A tyrosine in a loop marks one edge of this binding site on a STAS domain-containing protein from Streptomyces. Beside it lie helices bearing leucines and methionines, with charged side chains around them. The binder is an 85-residue minibinder that meets this surface with its third and fourth helices. All structures and binding effects described here are computed, and none has been measured.

Target sequence: MTTFPPHNLTLTRTVTDPHIVHIAITGDLDYDTSEEFLETVAEEMDARPELRELHLDCAELGTCDSMGLSILLMVHRRVTLAGIKLYLDNRQPALNRLLGITGTFRHFIGEPEGGEVPTAGSETRIVHPRDEN

Starting binder sequence: SLAIKKALAELIEKLKSGELNDPFEIIAIVIRLKEMAIEARNERLAEKFQAAIDLVYIQRNNFTEQRKKTVISMLEKTKKRYFGN

In silico complex, binder last:
């Protein structure tokens, strides 16, 4: 049995609908916890082919630095390629600040909620370019 | 491999020195690092390089020094994780 190092991340899954999974994140998203987090997301995607929404509850998320951002980008890419929408719920000021200073806020939060076109055209973009991979 | 470690270290040095600032040049270099990781069958490392590519691409129209520092930090932590000191 492979021994995992001790770490301060706890992921609590809540599923009330086959299309929606909530994962509450308690602790740090960092270099040491990335494997557990990515594996958890992969397991939910594999178990739920009907999954349409993944909600990461960030209310108890601790430290999130550049490696935490890397993990969120990896998750976002994986779920988006599978047609699943990612939500970062209950973001604390520190996470909002990280997303703002890195310019990634629209990437994770998207257009104003629900994909609605804003009444004012002050957004950075209103048409999403296609990714080519 | 030692090739990935060397190329990654060189990229980090160029970013820190200001020798390399253009987001599309940076993306091209990280794409090669990703390809090297795939060839080495290190899928998780390739995925971390892809995250760095995504970040620089998101930032492409406003690639400030502060945003570049986040990219540098991400690459440094990746290097430490996979290659040590």
């Amino acid at each position: 049995m492979t021994t995992f190092p001790p770490h301060n991340l706890t992921l609590t899954r809540t599923v009330t609908d086959p299309h929606i999974v909530h994962i509450a994140i308690t602790g740090d998203l960092d270099y040491d916890t990335s494997e557990e987090f990515l594996e958890t997301v992969a397991e939910e995607m594999d178990a739920r082919p009907e999954l349409r929404e993944l909600h990461l509850d960030c209310a108890e998320l601790g430290t999130c630095d550049s490696m935490g951002l890397s993990i969120l980008l990896m998750v976002h890419r994986r779920v988006t390629l599978a047609g699943i929408k990612l939500y970062l719920d209950n973001r604390q000021p520190a996470l909002n600040r990280l997303l703002g200073i890195t310019g990634t806020f629209r990437h994770f939060i998207g257009e104003p909620e629900g994909g609605e076109v804003p009444t004012a055209g002050s957004e950075t973009r209103i048409v999403h370019p296609r990714d080519e991979n | 491999s030692l090739a990935i470690k060397k190329a990654l270290a060189e990229l980090i040095e160029k970013l820190k020195s200001g020798e390399l600032n253009d987001p599309f040049e940076i993306i091209a270099i990280v794409i090669r690092l990703k390809e090297m990781a795939i060839e080495a069958r290190n899928e998780r490392l390739a995925e971390k390089f892809q995250a760095a590519i995504d970040l620089v691409y998101i930032q492409r129209n406003n690639f400030t020094e502060q945003r570049k520092k986040t990219v540098i930090s991400m690459l440094e932590k990746t290097k430490k994780r996979y290659f040590g000191n």

Each trial makes one change to the binder and is compared with the running best, initially the starting design.

## Trial 1: position 70

What does Thr70Phe do in the binder's fourth helix?

Result: Predicted affinity is higher, and this becomes the running best. Threonine touches only the target's Thr102, while phenylalanine also reaches Asp65, Ser66, Leu69 and Leu98. The ring probably fills a partly hydrophobic space that threonine is too small to occupy. The binder's Arg67 also gains a hydrogen bond to the target's Gly100 backbone.

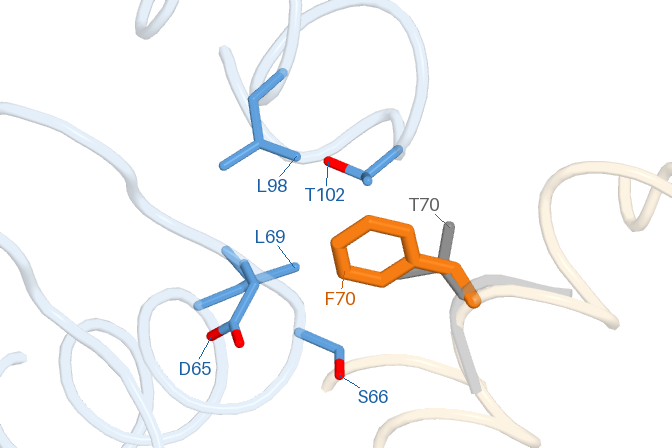
Thr70Phe, with the old side chain in gray, the new in orange, and target Asp65, Ser66, Leu69, Leu98 and Thr102 in blue. Here and below, any dashes link polar atoms that lie close in one sampled model; the description keeps to bonds found in a majority of the models.

## Trial 2: position 55

How does Leu55Gln fare in the third helix?

Result: The change is predicted to be severely damaging. Leucine rests against the target's Leu69 and Leu73, whereas the glutamine variant cannot be placed reliably on the target. A polar amide is probably a poor match for this oily patch.

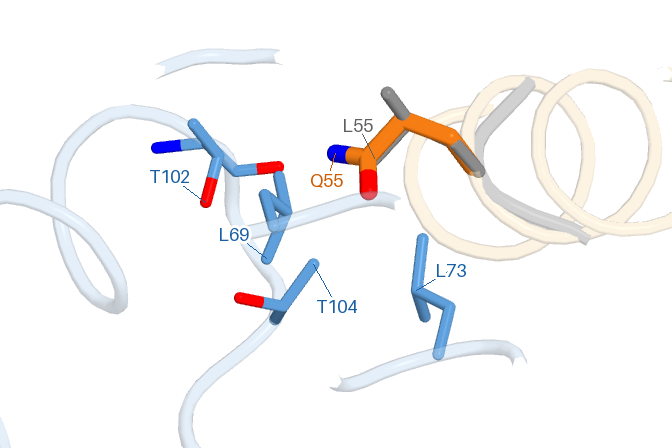
Leu55Gln overlaid on the earlier pose, with target Leu69, Leu73, Thr102 and Thr104.

## Trial 3: position 47

What follows from Glu47Ile, which removes a charge from the third helix?

Result: Predicted affinity is lower. Isoleucine keeps glutamate's contact with the target's Met74 but loses its salt bridge to Arg78. A negative charge near that arginine may be worth more than added hydrophobic surface.

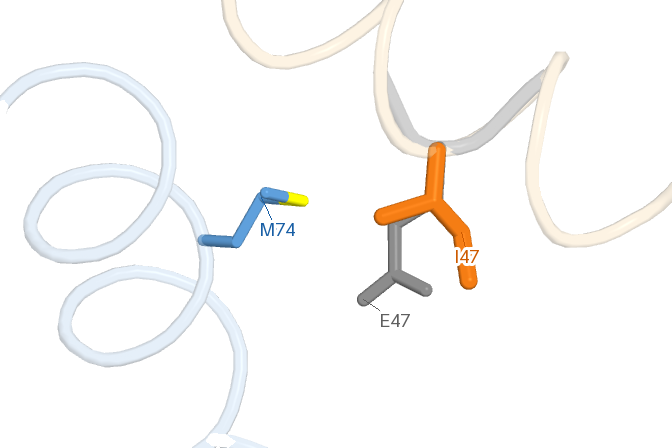
Glu47Ile beside target Met74, with the old binder overlaid on the new pose.

## Trial 4: position 44

Does Arg44Lys, also in the third helix, make a difference?

Result: Predicted affinity is essentially unchanged, and arginine stays. Lysine preserves the salt bridge to the target's Glu35. It gives up contact with Leu38 but also avoids a close approach to the positively charged Arg78, effects that may offset each other.

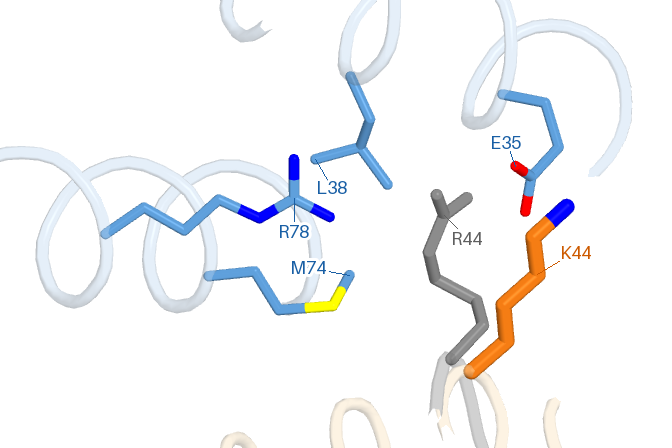
Arg44Lys with target Glu35, Leu38, Met74 and Arg78.

## Trial 5: position 55

What happens with an aromatic ring here, as in Leu55Phe?

Result: Predicted affinity is much lower. Phenylalanine still meets the target's Leu69 and Leu73 and adds Thr102 and Thr104, while the binder's Arg67 loses its hydrogen bond to the target's Gly100. The contacts alone do not explain so large a drop. Taken with the glutamine trial, it suggests that leucine's shape matters as well as its hydrophobicity.

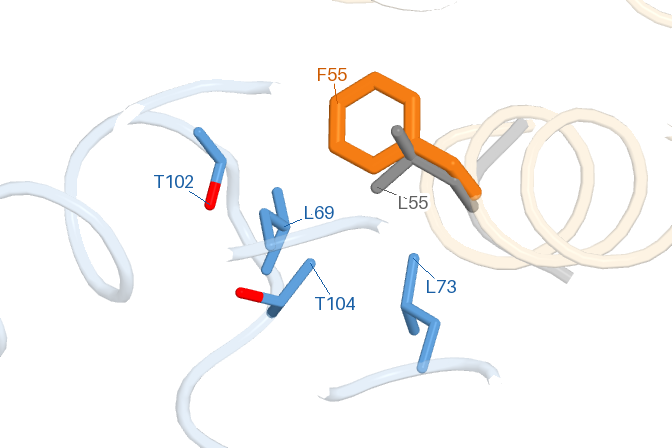
Leu55Phe with target Leu69, Leu73, Thr102 and Thr104.

## Trial 6: position 74

How does the binder's fourth helix take Met74Tyr?

Result: This is predicted to be highly damaging. Methionine lies against the target's Leu69 and Ser70. Tyrosine keeps Ser70 and picks up Ser66 and Met67, but it leaves Leu69, as does the binder's Leu55. The rigid ring seems to disrupt hydrophobic packing that a flexible methionine allows.

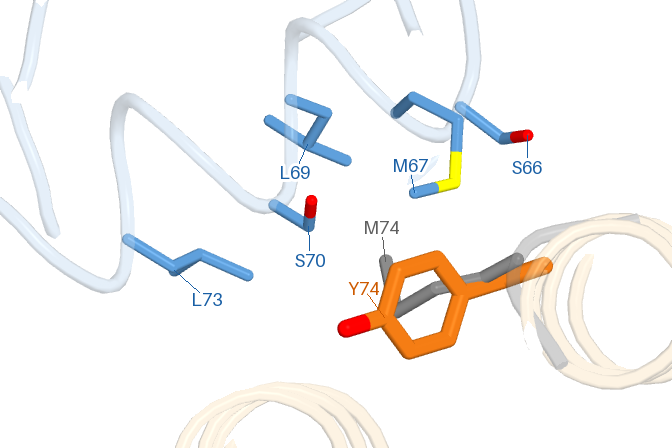
Binder Met74Tyr with target Ser66, Met67, Leu69, Ser70 and Leu73.

## Trial 7: position 54

What is the effect of Asp54Glu, which lengthens an acid in the third helix?

Result: Predicted affinity is far lower. Aspartate forms a salt bridge with the target's Arg77, but with glutamate the model finds no dependable binding arrangement. Because the charge is the same, the extra methylene group probably spoils the geometry.

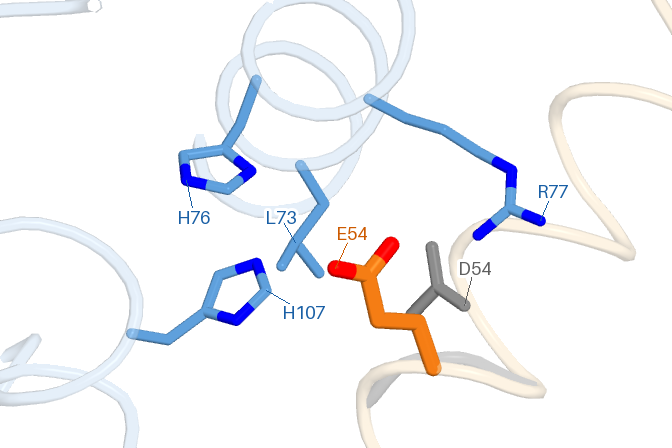
Asp54Glu overlaid on the earlier pose, with target Leu73, His76, Arg77 and His107.

## Trial 8: position 60

What does Arg60His bring to the third helix?

Result: The change is predicted to be tolerated, without a gain that would carry it forward. Neither side chain makes lasting contact with the target, which probably explains the indifference.

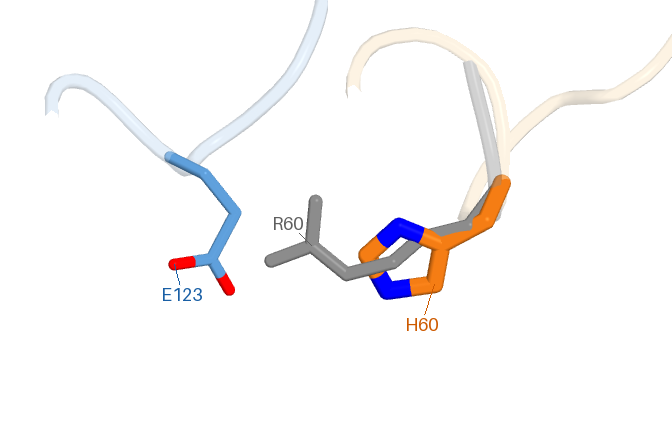
Arg60His and target Glu123, with the old binder overlaid on the new pose.

## Trial 9: position 58

And Ile58Thr, in the same helix?

Result: A large loss of affinity is predicted. Isoleucine sits against the target's Thr104 and His107, while the threonine variant yields no trustworthy complex. Threonine is similarly branched but smaller and polar, so nonpolar bulk appears to be what this spot needs.

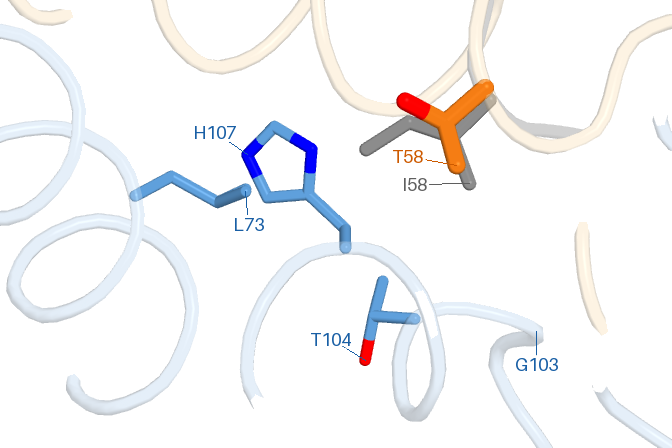
Ile58Thr overlaid on the earlier pose, with target Leu73, Gly103, Thr104 and His107.

## Trial 10: position 47

How does the shorter acid of Glu47Asp compare?

Result: Predicted affinity is about the same, and glutamate stays. Aspartate only grazes the target's Met74 and makes no salt bridge to Arg78. Since isoleucine also loses that bridge and does worse, a negative charge in the neighborhood may matter more than direct pairing.

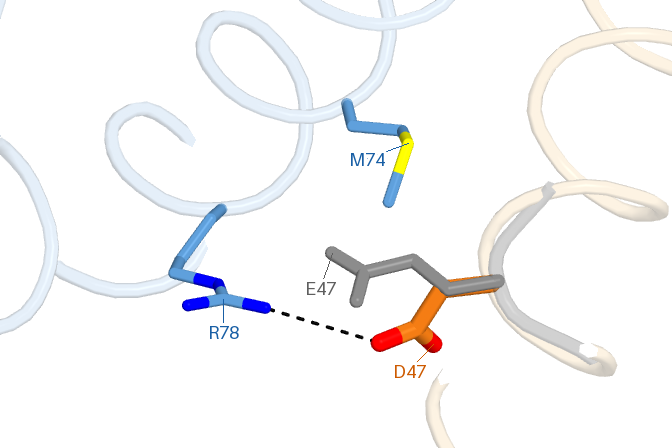
Glu47Asp with target Met74 and Arg78.

## Trial 11: position 78

What comes of Thr78Val in the fourth helix?

Result: It is predicted to be tolerated but is not kept. Threonine and valine alike just brush the target's Met67, so trading a hydroxyl for a methyl probably has little to act on.

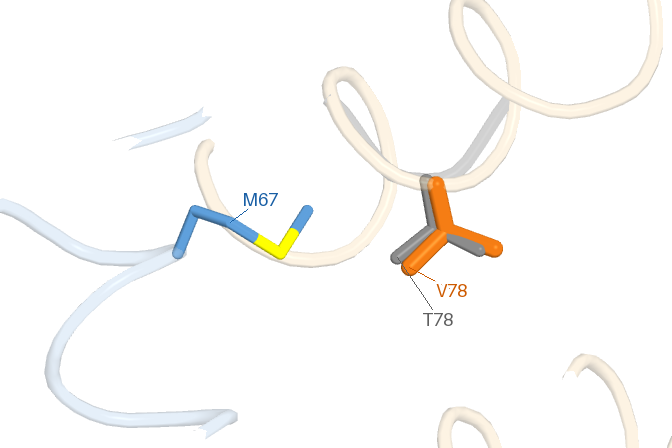
Thr78Val with target Met67.

## Trial 12: position 81

What does the charge reversal Arg81Glu do near the end of the fourth helix?

Result: The prediction is for much lower affinity. Arginine lies against the target's Tyr31, whereas glutamate has no stable partner. The binder shifts, and its Leu55 loses the target's Leu73. The acid may be unwelcome at an edge that already carries the target's Glu35 and Asp65.

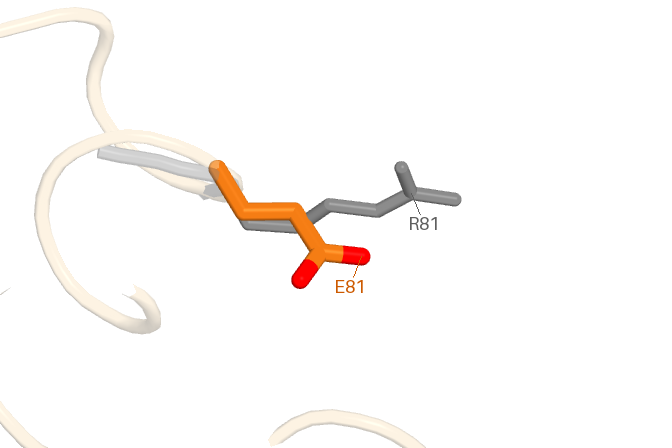
Arg81Glu, with the old binder overlaid on the new pose and no target residue near enough to draw.

## Trial 13: position 51

How does Ala51Gly play out in the third helix?

Result: The change is predicted to be damaging. Alanine's methyl group nestles against the target's Ser70, while glycine makes only faint contact with Leu73. Removing the methyl probably leaves a gap, and glycine may also loosen the helix.

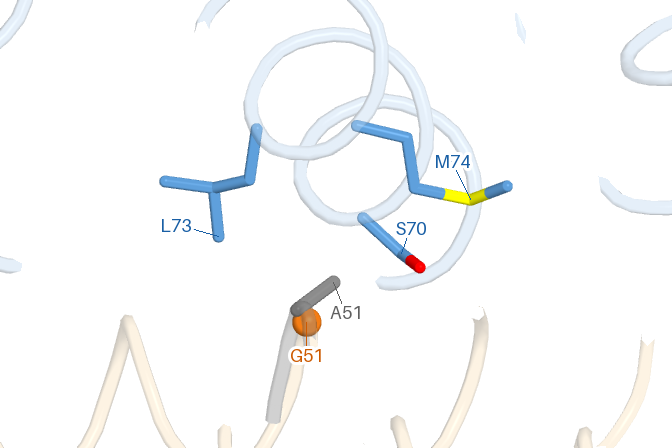
Ala51Gly with target Ser70, Leu73 and Met74.

## Trial 14: position 48

What about Lys48Tyr, one helical turn earlier?

Result: It is predicted to be advantageous and joins Thr70Phe in the running best. Lysine touches only the target's Met74. Tyrosine extends across Met67, Ser70, Ile71 and Met74 and hydrogen-bonds to Glu35, so a ring with a polar tip seems to suit this hydrophobic patch with an acidic border. The binder's Lys77 and Arg81 also gain hydrogen bonds to the target's Ser66 and Tyr31, respectively.

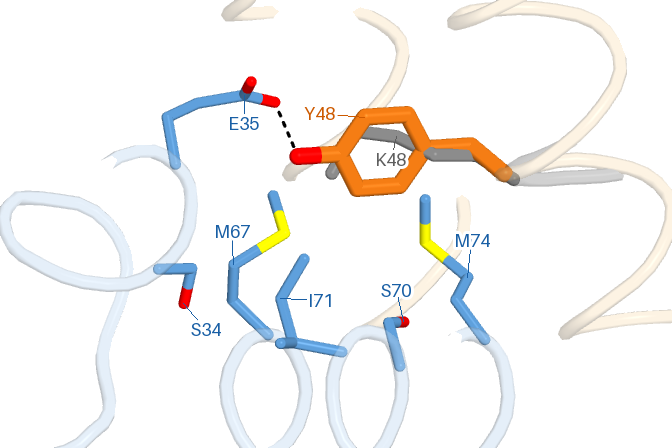
Lys48Tyr with target Ser34, Glu35, Met67, Ser70, Ile71 and Met74.

## Trial 15: position 57

What happens when Tyr57Ala removes a ring from the third helix?

Result: Predicted affinity hardly moves, and tyrosine stays. Neither residue engages the target consistently, so the ring probably contributes little to the interface.

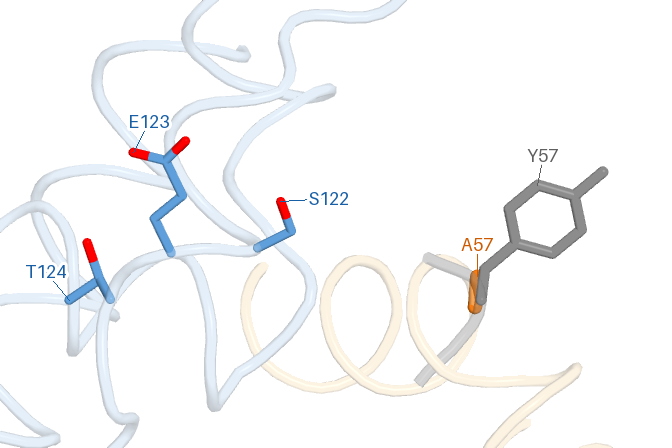
Tyr57Ala with target Ser122, Glu123 and Thr124.

## Trial 16: position 81

How does a neutral amide, Arg81Asn, fare here?

Result: The change is predicted to be tolerated, and the running best stands. Asparagine loses arginine's hydrogen bonds to the target's Tyr31 but still rests against it. The binder's Tyr48 trades its hydrogen bond with the target's Glu35 for one with Ser34, and binder Tyr48 and Tyr82 both gain contact with Tyr31. Positive charge thus seems dispensable, although Tyr48, absent in the glutamate trial, may be compensating.

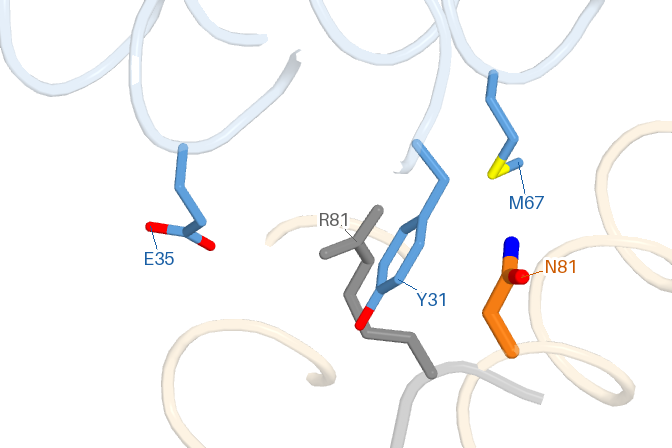
Arg81Asn with target Tyr31, Glu35 and Met67.

## Trial 17: position 73

What is the effect of Ser73Ala in the fourth helix?

Result: No real difference in affinity is predicted, and serine stays. Its hydrogen bond to the target's Ser66 gives way to a glancing contact. That bond may be worth little more than those the serines could make with water.

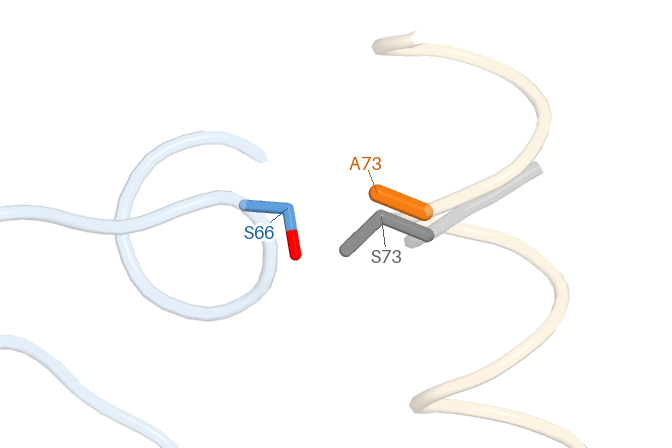
Ser73Ala with target Ser66.

## What this target wants

The best design overall carries Lys48Tyr/Thr70Phe. Its predicted affinity is much higher than that of the starting design, and its interface is modelled with confidence.

Final binder sequence: SLAIKKALAELIEKLKSGELNDPFEIIAIVIRLKEMAIEARNERLAEYFQAAIDLVYIQRNNFTEQRKKFVISMLEKTKKRYFGN

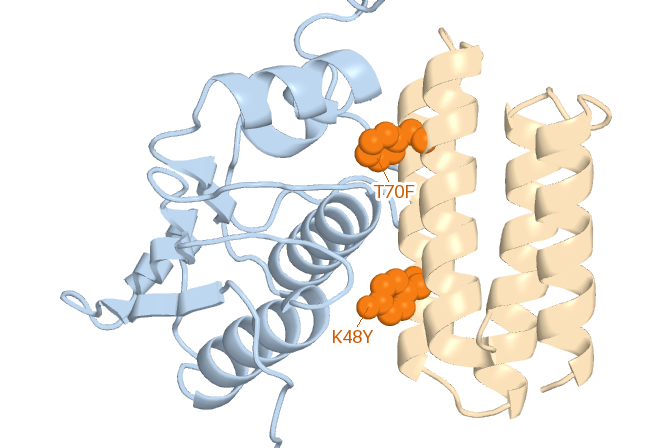
The final complex, with the target in pale blue, the binder in pale orange, and the Lys48Tyr/Thr70Phe side chains as orange spheres.

The predictions favor aromatic rings at two binder positions: phenylalanine at 70, against the target's Leu69 and Leu98, and tyrosine at 48, across its Met67, Ile71 and Met74. In the center they favor a close nonpolar fit, with binder Leu55 and Met74 on the target's Leu69, Ile58 on its Thr104 and His107, and Ala51 on its Ser70.

Around this core, they favor aspartate at binder position 54 for the target's Arg77, either acid at 47 near its Arg78, and arginine or lysine at 44 for its Glu35. Arginine or asparagine at 81 serves beside the target's Tyr31. Binder positions 57, 60, 73 and 78 accept the changes tried.

The predictions argue against rings at binder positions 55 and 74, polar replacements at 55 and 58, glycine at 51, isoleucine at 47, and glutamate at 54 or 81.